# Side-chain swaps in a minibinder against polyribonucleotide nucleotidyltransferase

The target was bacterial polyribonucleotide nucleotidyltransferase.

Target sequence, possibly a single domain of the protein: MKIAATDGDKAQHAIRRIEEITAEIEVGRIYNGKVTRIVDFGAFVAIGGGKEGLVHISQIADKRVEKVTDYLQMGQEVPVKVLEVDRQGRVRLSIKEATEQTPSAAAPEAPAAEQGE

Starting binder: SKEFLDEFMNLAFDWRELLNQVESPRKLRDFEEDFRDFHHIFRDVTENGRVRRNRRRFRRLVRRMRRHGLPRRLSRRMIRLMRRVFRRYQ

The two are predicted to dock like this:
């Protein structure tokens, strides 16, 4: 019995899988990361496709961070922005540049254009 | 400075790769302790300017890293970085 999806549907599915496998990391893009290791100087964060980057402690928040564990925990999902990818494929990430507001500030003032903030 | 931090980050990446190759739980703990103390010394010098006491701490750390068997390709780069950091902040 050969009642199957159309050839177009199979081709579309295969194209999508190829695109997922070959996706490259883009500088300036924000990814949904997952903390894989916490160290004294920051956190290693998985960003998909078997890639892992490093968020330095200075890139966690807009203020001085004394302890990484005050802001991050193992397995935490957190948005991260790619700052740089070097020639060896090592990825430097930022949490503070990926977020539009601090963790403690939930409702910033309206960004009215005439406000000279 | 940015140059020293960039070098530290490169060392941190290579240290991370080293840990993936280590099977001994004791070596893992030893290498983690060594790199943690390296970071503390680096940060105390570059942020607080405390060169004299950290020179002594770093010499002790180098001897400990040798005892622990930290690969020379990594430890030599750590030493080279700290030599330049100490010179800059003395």

All structures and binding outcomes described here were predicted by computer, not measured.

1. The first trial swapped Phe35 to Trp in helix 2 of the starting binder, the initial template. Phe35 rested against the target's Phe41. The variant was predicted to bind far more weakly. Trp35 still met Phe41, but the binder's Asp6 lost its backbone hydrogen bond to the target's Arg92. The larger ring may have shifted the binder enough to disturb a distant contact.

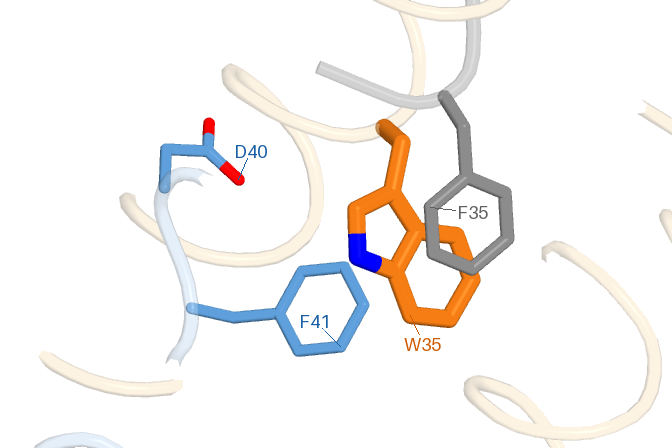
Phe35 to Trp, with the old side chain in gray, the new one in orange and the target's Asp40 and Phe41 in blue. These views use one predicted model apiece and draw its polar contacts as dashes; the text follows the consensus of the predictions, so the two can differ.

2. In helix 1, the swap of Phe8 to Leu changed another residue that lay against the target's Phe41. Predicted binding weakened. Leu8 no longer reached Phe41 and only grazed the target's His56, suggesting that a smaller aliphatic group could not replace the contact between two rings.

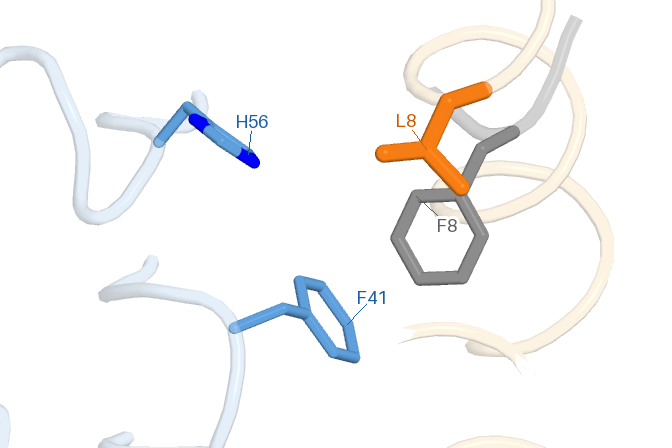
Phe8 to Leu, with the target's Phe41 and His56.

3. His40 in helix 2 touched the target's Asp40 and hydrogen-bonded to it. With the swap of His40 to Phe, the design was predicted to bind about as tightly as the template, which was retained. Phe40 made no lasting contact with the target, so the original hydrogen bond probably contributed little on balance.

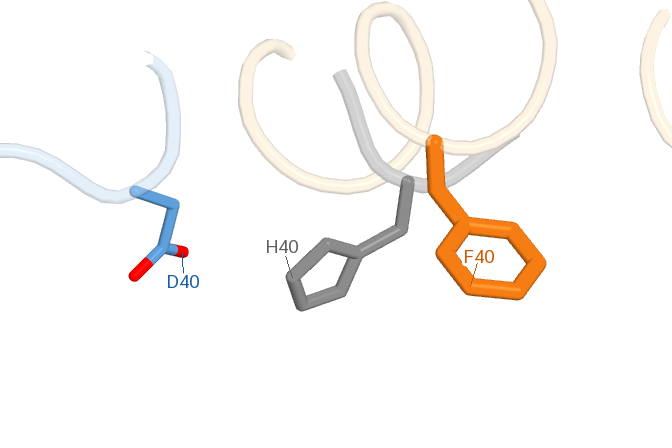
His40 to Phe, with the target's Asp40.

4. Arg16 to Phe altered a helix 1 residue that formed a salt bridge with the target's Glu52 and lay against its Phe44 and like-charged Arg37. Predicted binding was essentially unchanged, and the swap was not kept. Phe16 still touched Arg37 and Phe44, although the salt bridge and the backbone hydrogen bond of the binder's Asp6 were gone. Ring packing and relief of repulsion may have offset these losses.

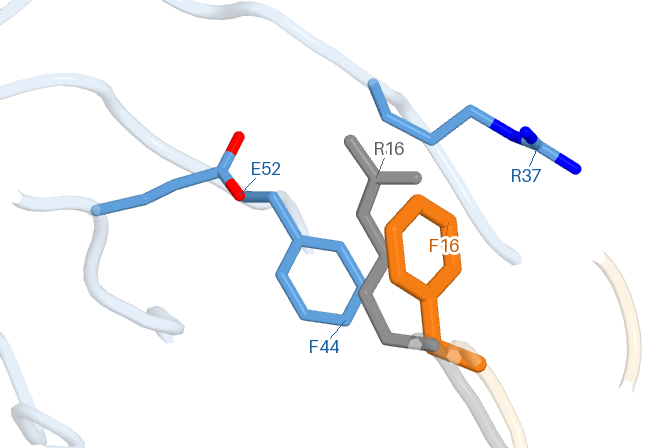
Arg16 to Phe, with the target's Arg37, Phe44 and Glu52.

5. The swap of His39 to Leu replaced a helix 2 side chain that leaned on the target's Phe41. The result was predicted to bind much more weakly. The binder could not be placed reliably on the target, leaving its contacts unknown. One possibility is that a flat ring suited this site better than a branched chain.

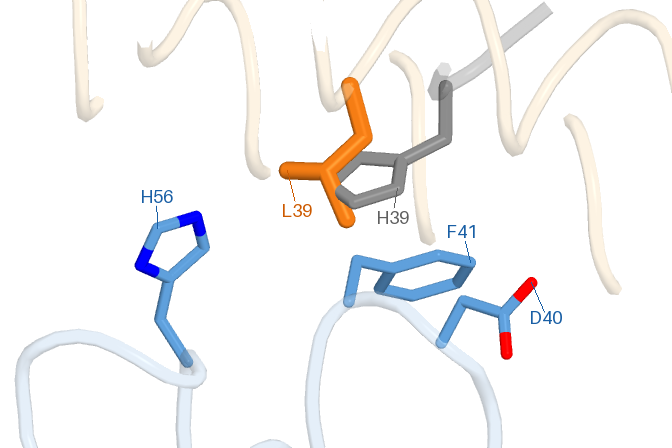
His39 to Leu, with the target's Asp40, Phe41 and His56.

6. Arg36, in helix 2, lay against the target's Asp40. Swapping Arg36 to Val gave a design predicted to bind more weakly. Val36 still touched Asp40, so the contacts alone did not explain the decline. Losing a positive charge near the carboxylate, or valine's poor tendency to form helices, could have contributed.

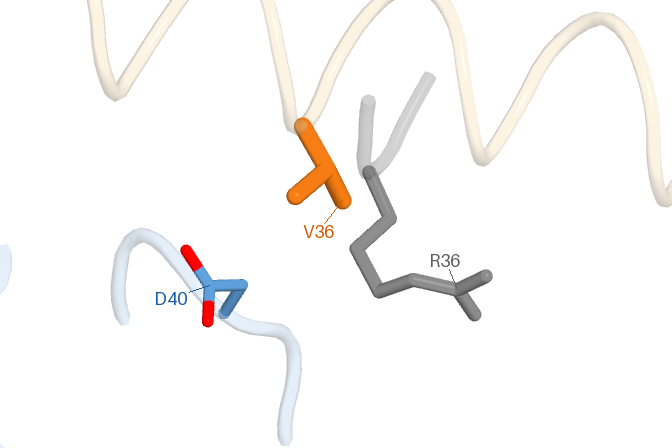
Arg36 to Val, with the target's Asp40.

7. Farther along helix 2, Glu47 to His replaced the salt-bridge partner of the target's Arg64. This design was predicted to bind far more tightly and became the template. His47 had no persistent target contact, but in helix 1 Asn10 now touched the target's Arg90, and Phe13 its Val91. Releasing the salt bridge may have let the binder settle more favorably, though no contact at the swapped position accounted for the gain.

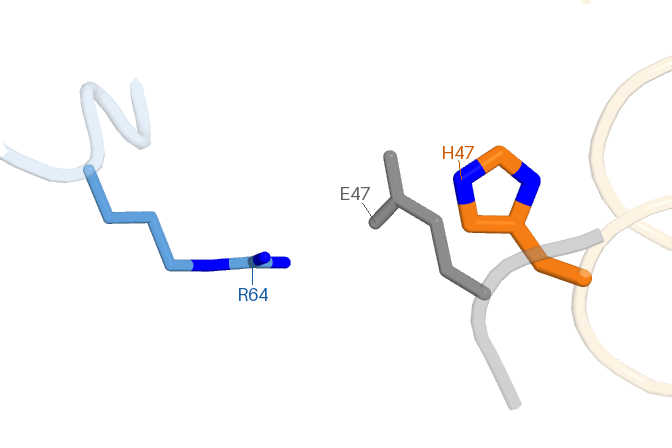
Glu47 to His, with the target's Arg64.

8. On the template carrying His47, the next swap was Arg16 to Leu. The arginine paired with the target's Glu52 and touched its Arg37 and Phe44. Predicted binding fell sharply, and no dependable bound arrangement emerged. Since phenylalanine had been tolerated here, albeit on the earlier template, leucine may have given up the salt bridge without supplying enough surface in return.

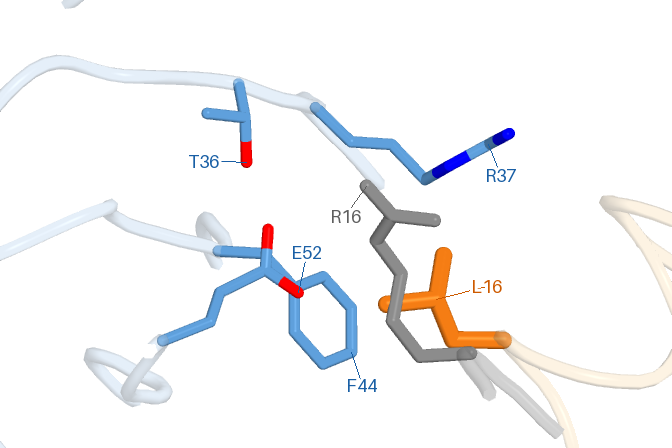
Arg16 to Leu, with the target's Thr36, Arg37, Phe44 and Glu52.

9. Trp15 to Tyr changed a helix 1 residue that, in this template, rested on the target's Val39. The variant was predicted to bind far more weakly. Tyr15 met the target's Phe41 instead, while the binder's Phe13 gained contact with the target's Phe44. The broad indole probably covered the hydrophobic surface at Val39 in a way the smaller ring could not.

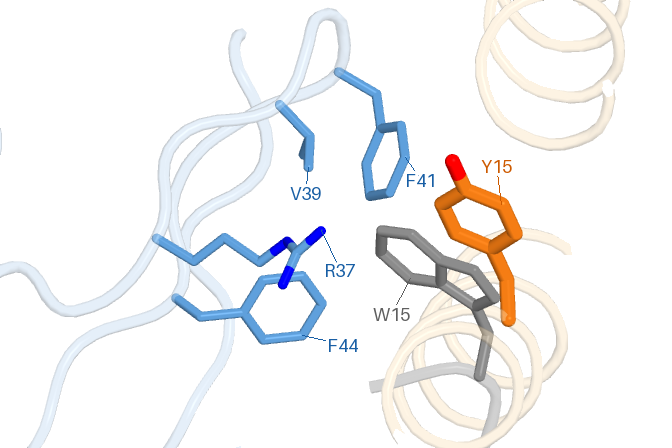
Trp15 to Tyr, with the target's Arg37, Val39, Phe41 and Phe44.

10. Asp6 in helix 1 held the target's Arg92 through a salt bridge, a backbone hydrogen bond and close packing. After the swap of Asp6 to Asn, the design was predicted to bind more weakly. Asn6 kept the backbone bond and made another hydrogen bond to Arg92, but no salt bridge. Because the side chains are similar in size, the missing charge was the likely cause.

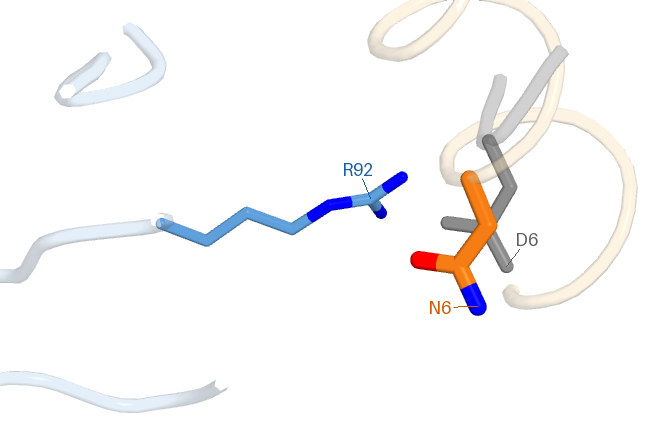
Asp6 to Asn, with the target's Arg92.

11. Phe8 to Lys put a flexible, charged chain where a helix 1 ring had touched the target's Phe41. Much weaker binding was predicted, and the binder's placement became uncertain. Together with the leucine trial, this suggested that the position depended on aromatic packing and tolerated a positive charge especially poorly.

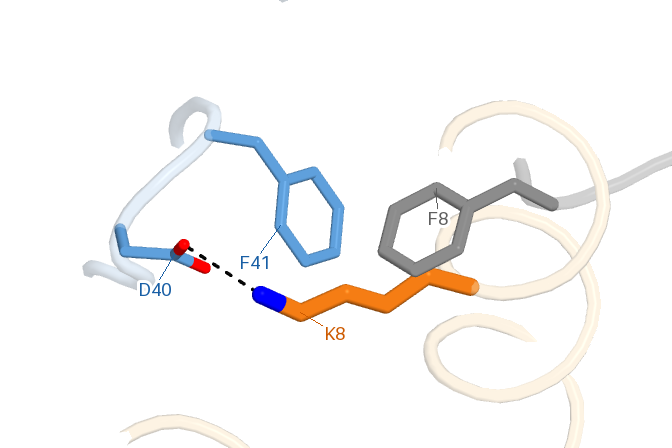
Phe8 to Lys, with the target's Asp40 and Phe41.

12. The swap of Trp15 to Lys replaced the indole lying on the target's Val39. The design was predicted to bind far more weakly. Lys15 touched the target's Phe41 and sat near its like-charged Arg37. The binder also shifted: its Phe8 and His39 engaged the target's His56, while its Asn10, Phe13 and His40 lost interactions with the target's Arg90, Arg92 and Asp40, respectively. As with tyrosine, leaving Val39 uncovered probably hurt, perhaps compounded here by repulsion.

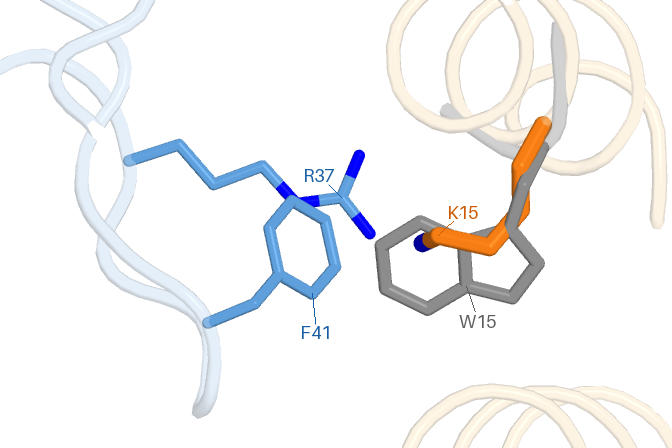
Trp15 to Lys, with the old binder laid onto the new pose beside the target's Arg37 and Phe41.

13. Leu19 in helix 1 touched the target's Arg37. Swapping Leu19 to Pro greatly weakened predicted binding. Pro19 made no stable target contact, and the binder's Asn10 and Phe13 lost their packing against the target's Arg90 and Val91. Proline lacks the amide hydrogen used in helical bonding, so it may have distorted the helix bearing these residues.

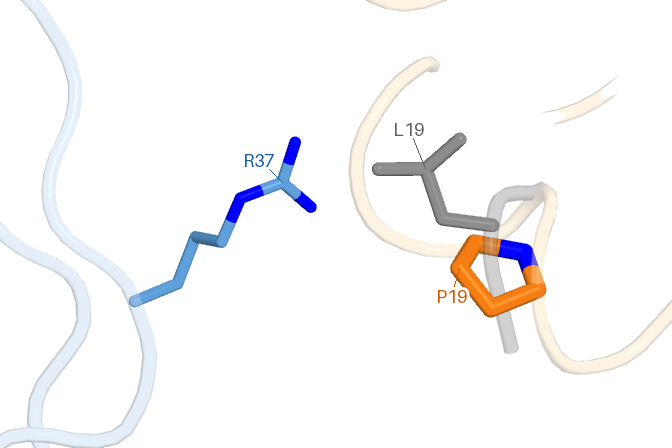
Leu19 to Pro, with the target's Arg37.

14. Met9 to Trp enlarged a helix 1 residue nestled among the target's Leu54, His56 and Arg92. The variant was predicted to bind much more weakly. No trustworthy arrangement of the complex was found, but a rigid indole was plausibly too bulky for a space that flexible methionine could fit.

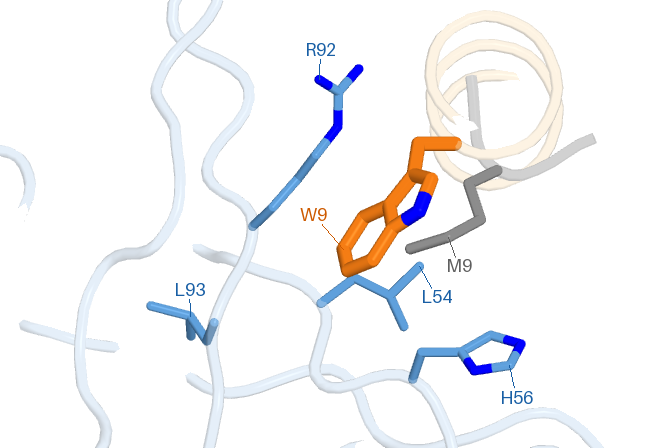
Met9 to Trp, with the target's Leu54, His56, Arg92 and Leu93.

15. His39 to Trp enlarged a helix 2 residue that, in this template, touched the target's Asp40 and Phe41. The design was predicted to bind more tightly and became the template. Trp39 kept both contacts and also reached the target's Ile57. Elsewhere, the binder's His40 gained packing against Asp40, while its Asn10 and Phe13 lost contact with the target's Arg90 and Gly53. Extending a flat ring over more hydrophobic surface likely helped, consistent with the decline when leucine removed the ring.

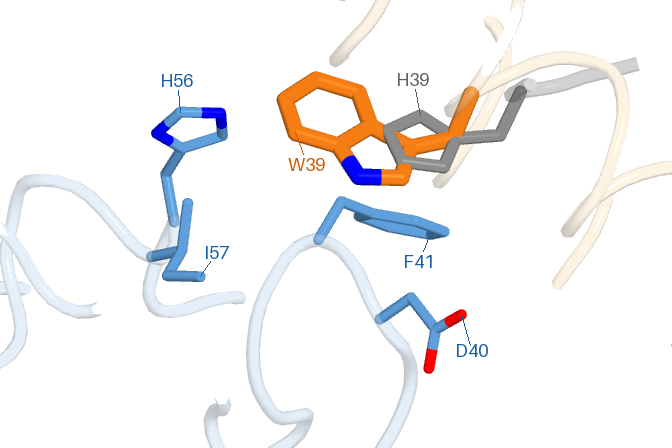
His39 to Trp, with the target's Asp40, Phe41, His56 and Ile57.

16. On the template carrying Trp39 and His47, Asp14 to Arg reversed the charge of a helix 1 residue salt-bridged to the target's Arg90. Predicted binding stayed about the same, and the swap was not adopted. Arg14 sat near the like-charged Arg90, but the binder's Glu17 took over the salt bridge, which probably compensated.

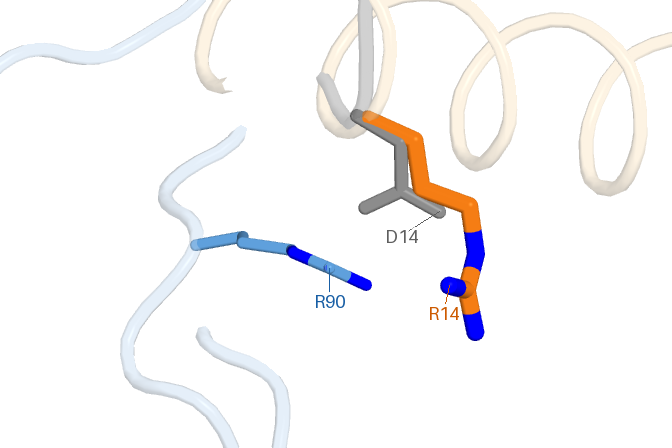
Asp14 to Arg, with the target's Arg90.

The best design combined Glu47 to His with His39 to Trp. It was predicted to bind far more tightly than the starting binder, with a confidently modelled interface.

Final binder: SKEFLDEFMNLAFDWRELLNQVESPRKLRDFEEDFRDFWHIFRDVTHNGRVRRNRRRFRRLVRRMRRHGLPRRLSRRMIRLMRRVFRRYQ

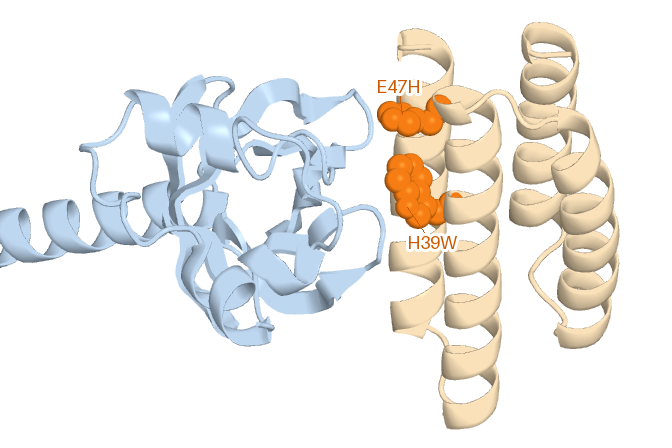
The final complex, with the target in pale blue, the binder in pale orange and the swapped side chains, Trp39 and His47, as orange spheres.

Overall, the predictions favored a binder that surrounded the target's Phe41 loop with aromatic rings of particular sizes. These were Phe8 and Phe35 against Phe41, Trp15 reaching the target's Val39, and Trp39 extending to its Ile57. Near the target's Leu54, they favored flexible Met9 over tryptophan. The binder's Phe13 also packed there but was never varied.

Among the binder's polar positions, the predictions favored a negative charge at 6 for the target's Arg92, arginine over valine at 36, and arginine or possibly an aromatic ring at 16. Not every polar contact appeared valuable: those of Asp14 and His40 could be given up with little change, and histidine was strongly preferred to a salt-bridging glutamate at 47. The binder changes to avoid, by these predictions, were leucine or lysine in place of the rings around the target's Phe41, tyrosine at 15, leucine at 16, tryptophan at 9 or 35, and proline within helix 1.